# Reading a nanobody interface on a DUF960 protein

Consider a glutamate on a helix, with a serine and a threonine hydrogen-bonded to it and a phenylalanine resting alongside. The glutamate belongs to our target, a DUF960 domain-containing protein from Eubacteriales, and its partners belong to a nanobody. All structures and binding effects here come from prediction, not laboratory testing.

The target: MFDRERYLTKGVAKEIEVEMQILLWSLVDNLQPPKDYLQVFELLKLSNGSTRIVHTQEEPEYRSEISVDIEVSKERLKIFIIDSGEYSTMLLSSEY

The starting nanobody: QVQLVETGGGLVQPGGSLRLSCAASGFTFSDSLMGWARQVPGKGLEWVSYIFPSGTTAYQDSVKGRFTISRDNAKSTVYLQMNSLKPEDTAVYYCATISFYGILGPSRTSWGQGTQVTVSS

Computed backbone of the complex, before any changes:
């Protein structure tokens, strides 16, 4: 799961810089199996210019929180990484 | 061949400090995403910190403000300075490098052997 072709949307390319994209993919790749097909990331802008990333999946239940020195332009962004079998996609929740 | 060798683990009292080092070889270190993960007894593997080639860092909430990741590209070495250590920091700590086949390719993590950190009175 999450081990085939990877795509991102134009919305992600616009809103999420490359190092953040790399980090989000790495968080999925390093998650211990089994993995839910839907990985949810909430990116919260912090006052110091860093971003808090809340990573969740429903089944099995998982939650982690990390802070990264990468600024996002919006106060809150919700990102999905979805595995569709033959490929996976990173997209904004607004694009779902 | 990727090789990662961790050193600097040991036994320390609560509130103490340790500095972990990871000597790397077999890849272009200056272009690589590096990190530290830990295996906590009774729990799974968890990521502790990342450092990008740019110097951008990320930290798990429970260690932010106490741990500092750094890199020395000239020595192909990544460090983890661990301050204000707590019993819950007791774990085997692994150095890692994350390789990509392009930004949209699958990633592969290579691990060191690990170094034991024990925080106990």
């Amino acid at each position: 799961m999450f081990d085939r072709e990877r795509y991102l949307t134009k919305g992600v390319a616009k809103e999420i810089e490359v190092e953040m994209q790399i980090l989000l993919w790495s968080l999925v790749d390093n998650l211990q199996p089994p993995k839910d097909y839907l990985q949810v990331f909430e990116l919260l802008k912090l006052s110091n210019g860093s971003t808090r990333i809340v990573h969740t999946q429903e089944e099995p239940e998982y939650r982690s929180e990390i802070s990264v020195d990468i600024e996002v332009s919006k106060e809150r962004l919700k990102i999905f990484i979805i595995d569709s079998g033959e490929y996976s996609t990173m997209l904004l929740s607004s694009e779902y | 061949q990727v090789q990662l060798v961790e050193t600097g683990g040991g036994l320390v009292q609560p509130g103490g400090s340790l500095r972990l080092s990871c000597a790397a070889s077999g890849f272009t270190f200056s272009d690589s995403l590096m990190g530290w993960a830990r295996q906590v007894p009774g729990k799974g593997l968890e990521w502790v910190s990342y450092i990008f080639p740019s110097g951008t860092t990320a930290y798990q909430d429970s260690v932010k403000g106490r741990f500092t990741i750094s890199r020395d590209n000239a020595k192909s070495t990544v460090y983890l300075q661990m301050n204000s250590l707590k019993p819950e920091d007791t774990a085997v700590y692994y150095c890692a490098t994350i390789s990509f086949y392009g930004i949209l390719g699958p990633s592969r993590t290579s691990w060191g052997q690990g170094t034991q950190v024990t925080v106990s009175s």

Numbering runs sequentially along each chain, without antibody conventions, making that glutamate Glu19. Each round mutates the baseline, our best nanobody so far.

## Round 1

In the binder, Thr57 of CDR2 hydrogen-bonds to target Asp69, including backbone to backbone, and Thr109 of CDR3 hydrogen-bonds to target Asn30. True or false: with threonine 57 to arginine and threonine 109 to valine, the binder no longer matches the baseline?

False; predicted binding is about equal, and the baseline stays. Arg57 keeps only the backbone pairing, and Val109, lacking a hydroxyl, hardly reaches Asn30. A new hydrogen bond from binder Lys64 to target Ser67 may compensate.

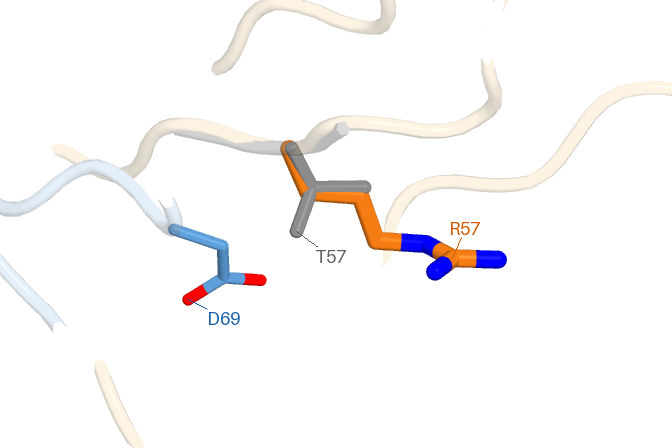
Threonine 57 to arginine beside Asp69, with the old side chain gray, the new one orange and target residues blue. Only one of the repeated predictions is pictured each time, with dashes for its possible hydrogen bonds; the description keeps to bonds found in a majority of the models.

## Round 2

In CDR3, Leu104 lies against target Arg6 and Leu8, while Ser107 hydrogen-bonds to target Asp29. Is leucine 104 to isoleucine with serine 107 to alanine a neutral change?

No, it is predicted to be very detrimental, and we discard it. No reliable binding arrangement emerges. Alanine cannot offer Asp29 a hydroxyl, a plausible cause, though this pair cannot settle the blame.

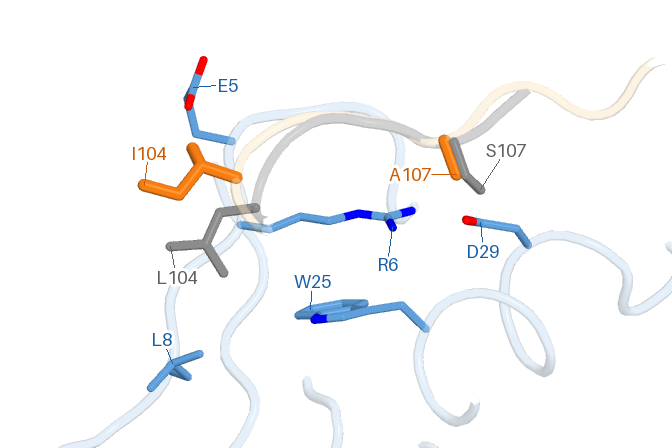
Leucine 104 to isoleucine and serine 107 to alanine, near target Arg6, Leu8 and Asp29.

## Round 3

In CDR2, Phe52 covers target Glu19, Ile22 and Leu23, and Ala58 sits against target Val68. True or false: phenylalanine 52 to valine with alanine 58 to leucine strengthens binding?

False; predicted binding gets much weaker, so neither is kept. The nanobody cannot be placed confidently. Valine may cover too little of the helix, leucine may crowd Val68, or both.

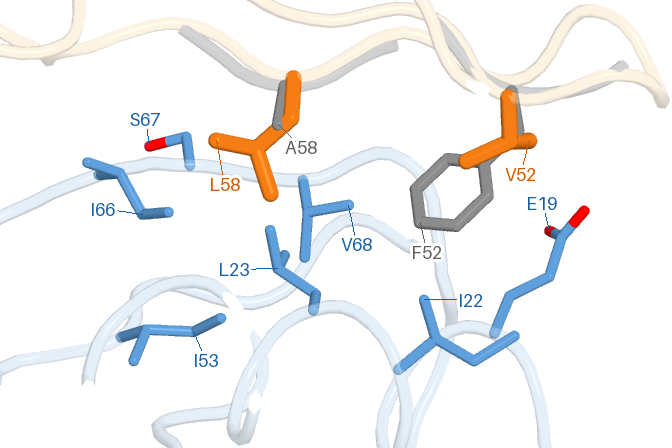
Phenylalanine 52 to valine and alanine 58 to leucine, laid onto the earlier pose near target Glu19, Ile22, Leu23 and Val68.

## Round 4

Gly105 in CDR3 only grazes target Arg6. With glycine 105 to serine, does the binder fall behind the baseline?

No; it is predicted to bind better and becomes the baseline. Serine also just grazes Arg6, so contacts do not explain the gain. Perhaps replacing flexible glycine steadies the loop.

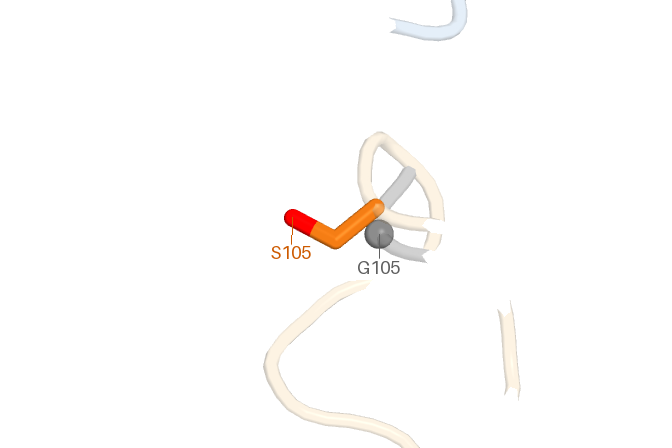
Glycine 105 to serine, with no target residue close enough to draw.

## Round 5

Ile98 in CDR3 brushes target Ser26 and Asn30, and Ser105 brushes Arg6. Is isoleucine 98 to glutamine with serine 105 to asparagine neutral?

No, the prediction worsens, and the baseline stands. Yet Gln98 hydrogen-bonds to Ser26 and Asn30, and binder Asp61 gains a salt bridge with target Arg52, while Asn105 remains peripheral. The new bonds may not repay the cost of taking glutamine out of water, or asparagine may suit the loop less.

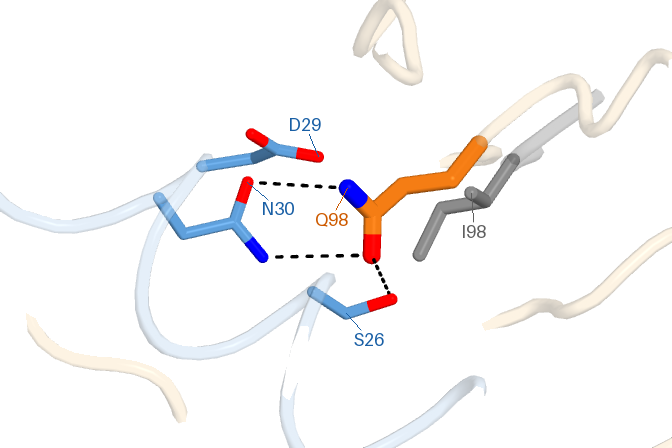
Isoleucine 98 to glutamine beside target Ser26, Asp29 and Asn30.

## Round 6

Phe52 rests on target Glu19 and Ile22, and its CDR2 neighbour Ser54 hydrogen-bonds to Glu19. True or false: phenylalanine 52 to leucine with serine 54 to asparagine strengthens binding?

False; predicted binding falls sharply, and we drop both. No dependable complex emerges. Leucine lacks the flat ring and asparagine moves the hydrogen-bond donor outward, so either could spoil the fit around Glu19.

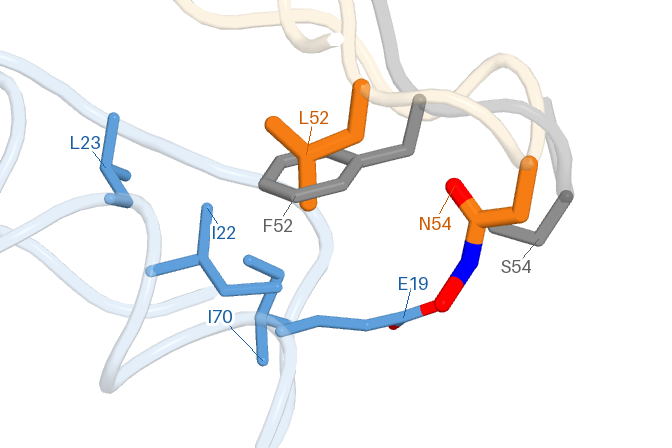
Phenylalanine 52 to leucine and serine 54 to asparagine, near target Glu19, Ile22 and Leu23.

## Round 7

Now take phenylalanine 52 to tyrosine alone, on the ring contacting target Glu19 and Ile22. Does the binder lose ground to the baseline?

Yes, it is predicted to bind far less well and is rejected. Its placement becomes uncertain. Tyrosine adds only a hydroxyl, suggesting that this snug, largely nonpolar spot cannot accommodate one.

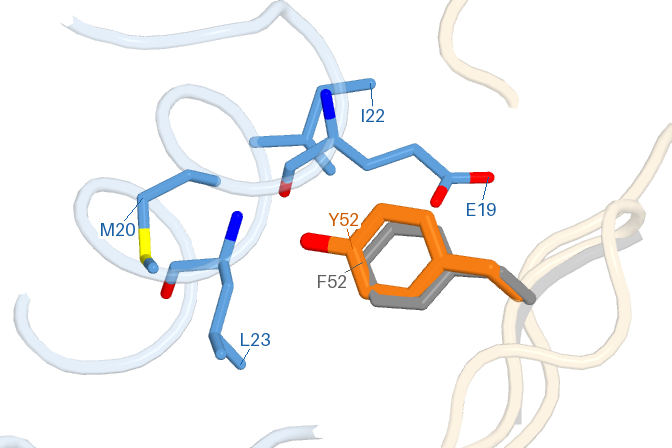
Phenylalanine 52 to tyrosine, laid onto the earlier pose beside target Glu19, Ile22 and Leu23.

## Round 8

Thr57 hydrogen-bonds to target Asp69, and Phe100 in CDR3 leans on target Ile22. Is threonine 57 to arginine with phenylalanine 100 to tyrosine neutral?

No, it is predicted to be beneficial, and both enter the baseline. Arg57 retains the backbone pairing and now forms a salt bridge with Asp69, while Tyr100 still leans on Ile22. Charge attraction may help, but this arginine also appeared in round 1's tie, and neither mutation is tested alone.

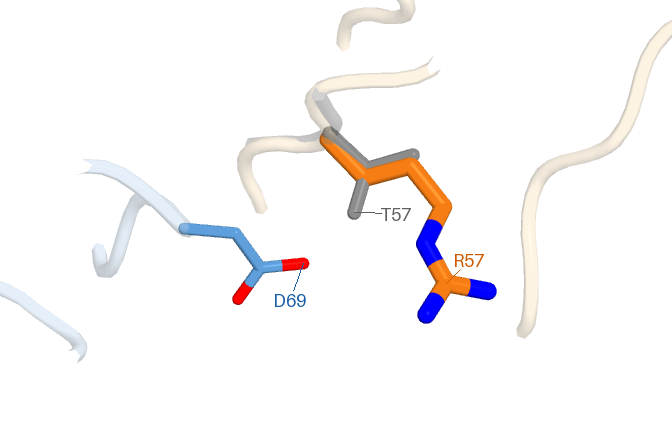
Threonine 57 to arginine beside target Asp69.

## Round 9

In this baseline, Phe52 contacts target Glu19, Ile22 and Leu23. True or false: phenylalanine 52 to tyrosine strengthens binding here?

False; predicted binding is again much weaker, and phenylalanine stays. The nanobody docks differently, with Tyr52 touching and hydrogen-bonding to target Arg6. That bond is probably a symptom of losing the original fit.

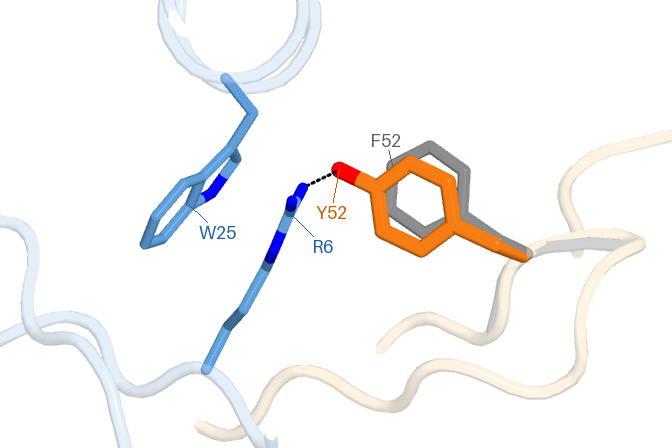
Phenylalanine 52 to tyrosine near target Arg6 and Trp25, with the old binder laid onto the new pose.

## Round 10

Ser54 hydrogen-bonds to target Glu19, and Pro106 in CDR3 nestles against target Asp3 and Arg6. With serine 54 to proline and proline 106 to tyrosine, does the binder fall short of the baseline?

Yes, far short in the prediction, so we keep neither. The binding orientation changes, and neither new residue holds a consistent contact. Removing Glu19's partner could be responsible, as could loosening CDR3 by replacing its rigid proline.

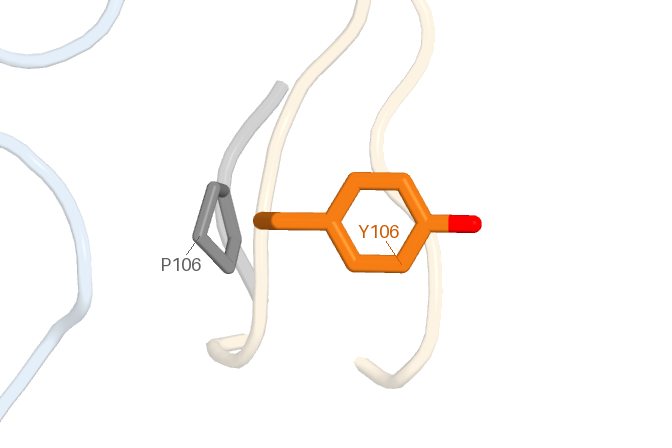
Proline 106 to tyrosine, with the old binder laid onto the new pose and no target residue close enough to draw.

## Round 11

In CDR3, Ile103 fits against target Leu8, Gln21 and Ile22, and Leu104 against Arg6. Is isoleucine 103 to proline with leucine 104 to glycine neutral?

No, the predicted loss is large, and the baseline stands. Pro103 merely skims Arg6, while Gly104 pairs with its backbone. That bond presumably cannot replace the lost hydrophobic packing.

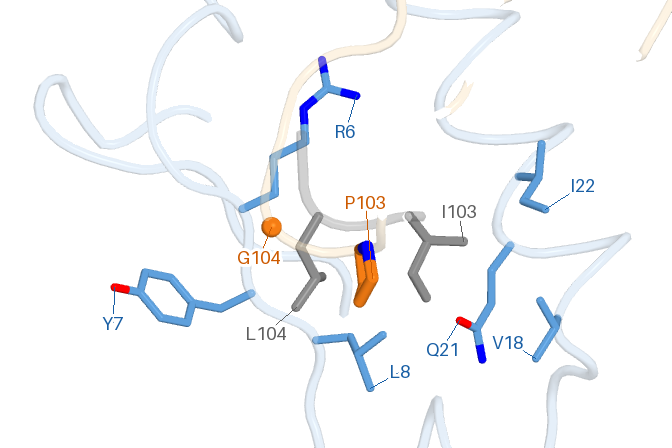
Isoleucine 103 to proline and leucine 104 to glycine, near target Arg6, Leu8, Gln21 and Ile22.

## Round 12

Return to Ser54 and its hydrogen bond with target Glu19. True or false: serine 54 to proline, by itself, strengthens binding?

False; predicted binding drops steeply, and serine stays. Pro54 scarcely meets Glu19. Proline has neither a hydroxyl nor a backbone NH to offer the carboxylate, and it may distort the loop. This mutation alone could account for round 10.

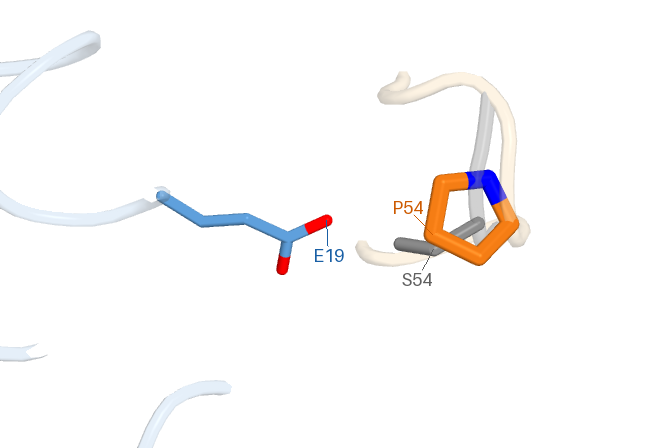
Serine 54 to proline beside target Glu19.

## Round 13

In CDR2, Tyr50 lies on target Leu23 and Leu27, and Tyr59 pairs backbones with target Ser67. True or false: with tyrosine 50 to leucine and tyrosine 59 to arginine, the binder trails the baseline?

False; it is predicted to bind better, and both are carried forward. Leu50 only brushes Leu23, and binder Lys64 stops packing against Ser67. Arg59, however, keeps the backbone pairing, adds packing and hydrogen bonding at Ser67, and forms a salt bridge with target Asp69. Those contacts offer a likely explanation, although leucine's share is unknown.

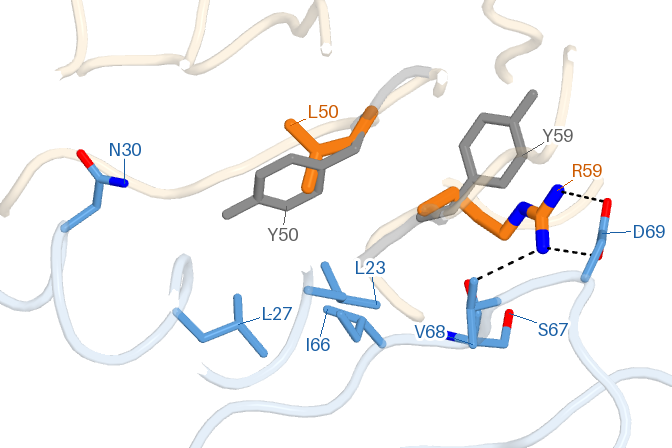
Tyrosine 50 to leucine and tyrosine 59 to arginine, near target Leu23, Leu27, Ser67 and Asp69.

## Round 14

Ser107 hydrogen-bonds to target Asp29 through both backbone and side chain. Is serine 107 to aspartate neutral?

No, it is predicted to be detrimental and is set aside. Asp107 hardly contacts Asp29, and binder Thr109 loses its bond to target Asn30. The like charges probably repel, shifting this stretch of CDR3.

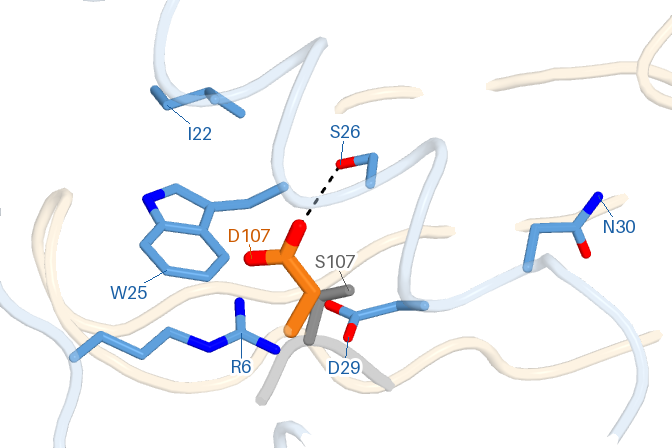
Serine 107 to aspartate near target Ser26, Asp29 and Asn30.

## Round 15

Leu104 now only skims target Glu5 and Arg6. True or false: leucine 104 to isoleucine strengthens binding?

False; predicted binding is essentially unchanged, and leucine stays. Ile104 pairs backbones with Arg6 without evident benefit. This tolerance points toward Ala107 as the trouble in round 2, though the baseline has since changed.

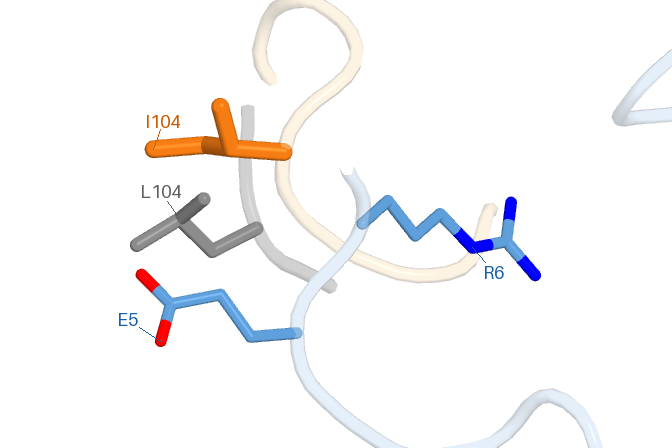
Leucine 104 to isoleucine beside target Glu5 and Arg6.

## Round 16

Ser107 still hydrogen-bonds to target Asp29. With serine 107 to threonine, does the binder slip below the baseline?

No; it is predicted to bind about as well, and the baseline stays. Thr107 preserves the bonds to Asp29, and binder Ile98 settles against target Ser26. The hydroxyl appears to be what matters.

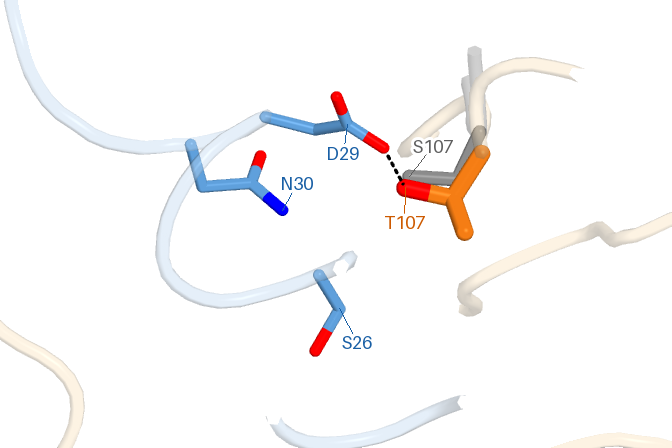
Serine 107 to threonine near target Ser26, Asp29 and Asn30.

## What does this target want?

The best design comes from round 13 and carries Leu50, Arg57, Arg59, Tyr100 and Ser105. It is predicted to bind far better than the start, with a confidently modelled interface.

Its sequence: QVQLVETGGGLVQPGGSLRLSCAASGFTFSDSLMGWARQVPGKGLEWVSLIFPSGTRARQDSVKGRFTISRDNAKSTVYLQMNSLKPEDTAVYYCATISYYGILSPSRTSWGQGTQVTVSS

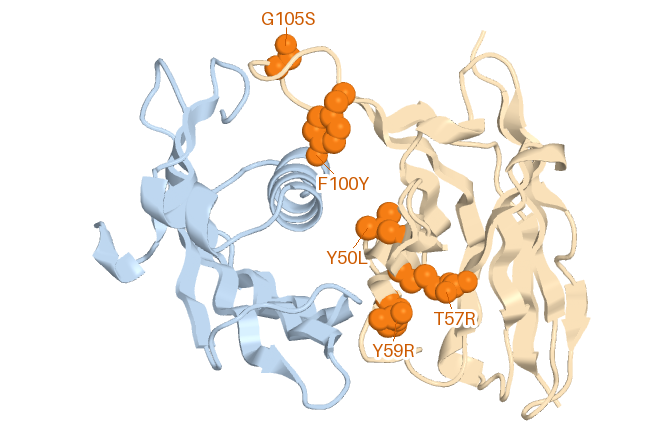
The final complex, target pale blue and binder pale orange, with side chains that differ from the start as orange spheres.

On the target's helix, the predictions favor binder Phe52 against Glu19 and Ile22, with the small hydroxyl residues Ser54 and Thr56 bonding to Glu19. Ile22 also takes an aromatic ring from position 100. Farther along, Asp29 suits serine or threonine at 107, while Asn30 meets Thr109 and framework Trp47.

Along the target's Glu65 to Asp69 stretch, the favored design pairs backbones through positions 57, 59 and 61, fits little Ala58 against Val68, and bridges Asp61 to target Arg52. Arginine near Asp69 features in both improved pairs, though only Arg59 holds that salt bridge in the end. In CDR3, the predictions favor serine over glycine at 105.

They argue against replacing Phe52, even with tyrosine, against proline at 54, against negative charge at 107, and against stripping the hydrophobic side chains from 103 and 104 together. Extra hydrogen bonds alone are no promise of better predicted binding.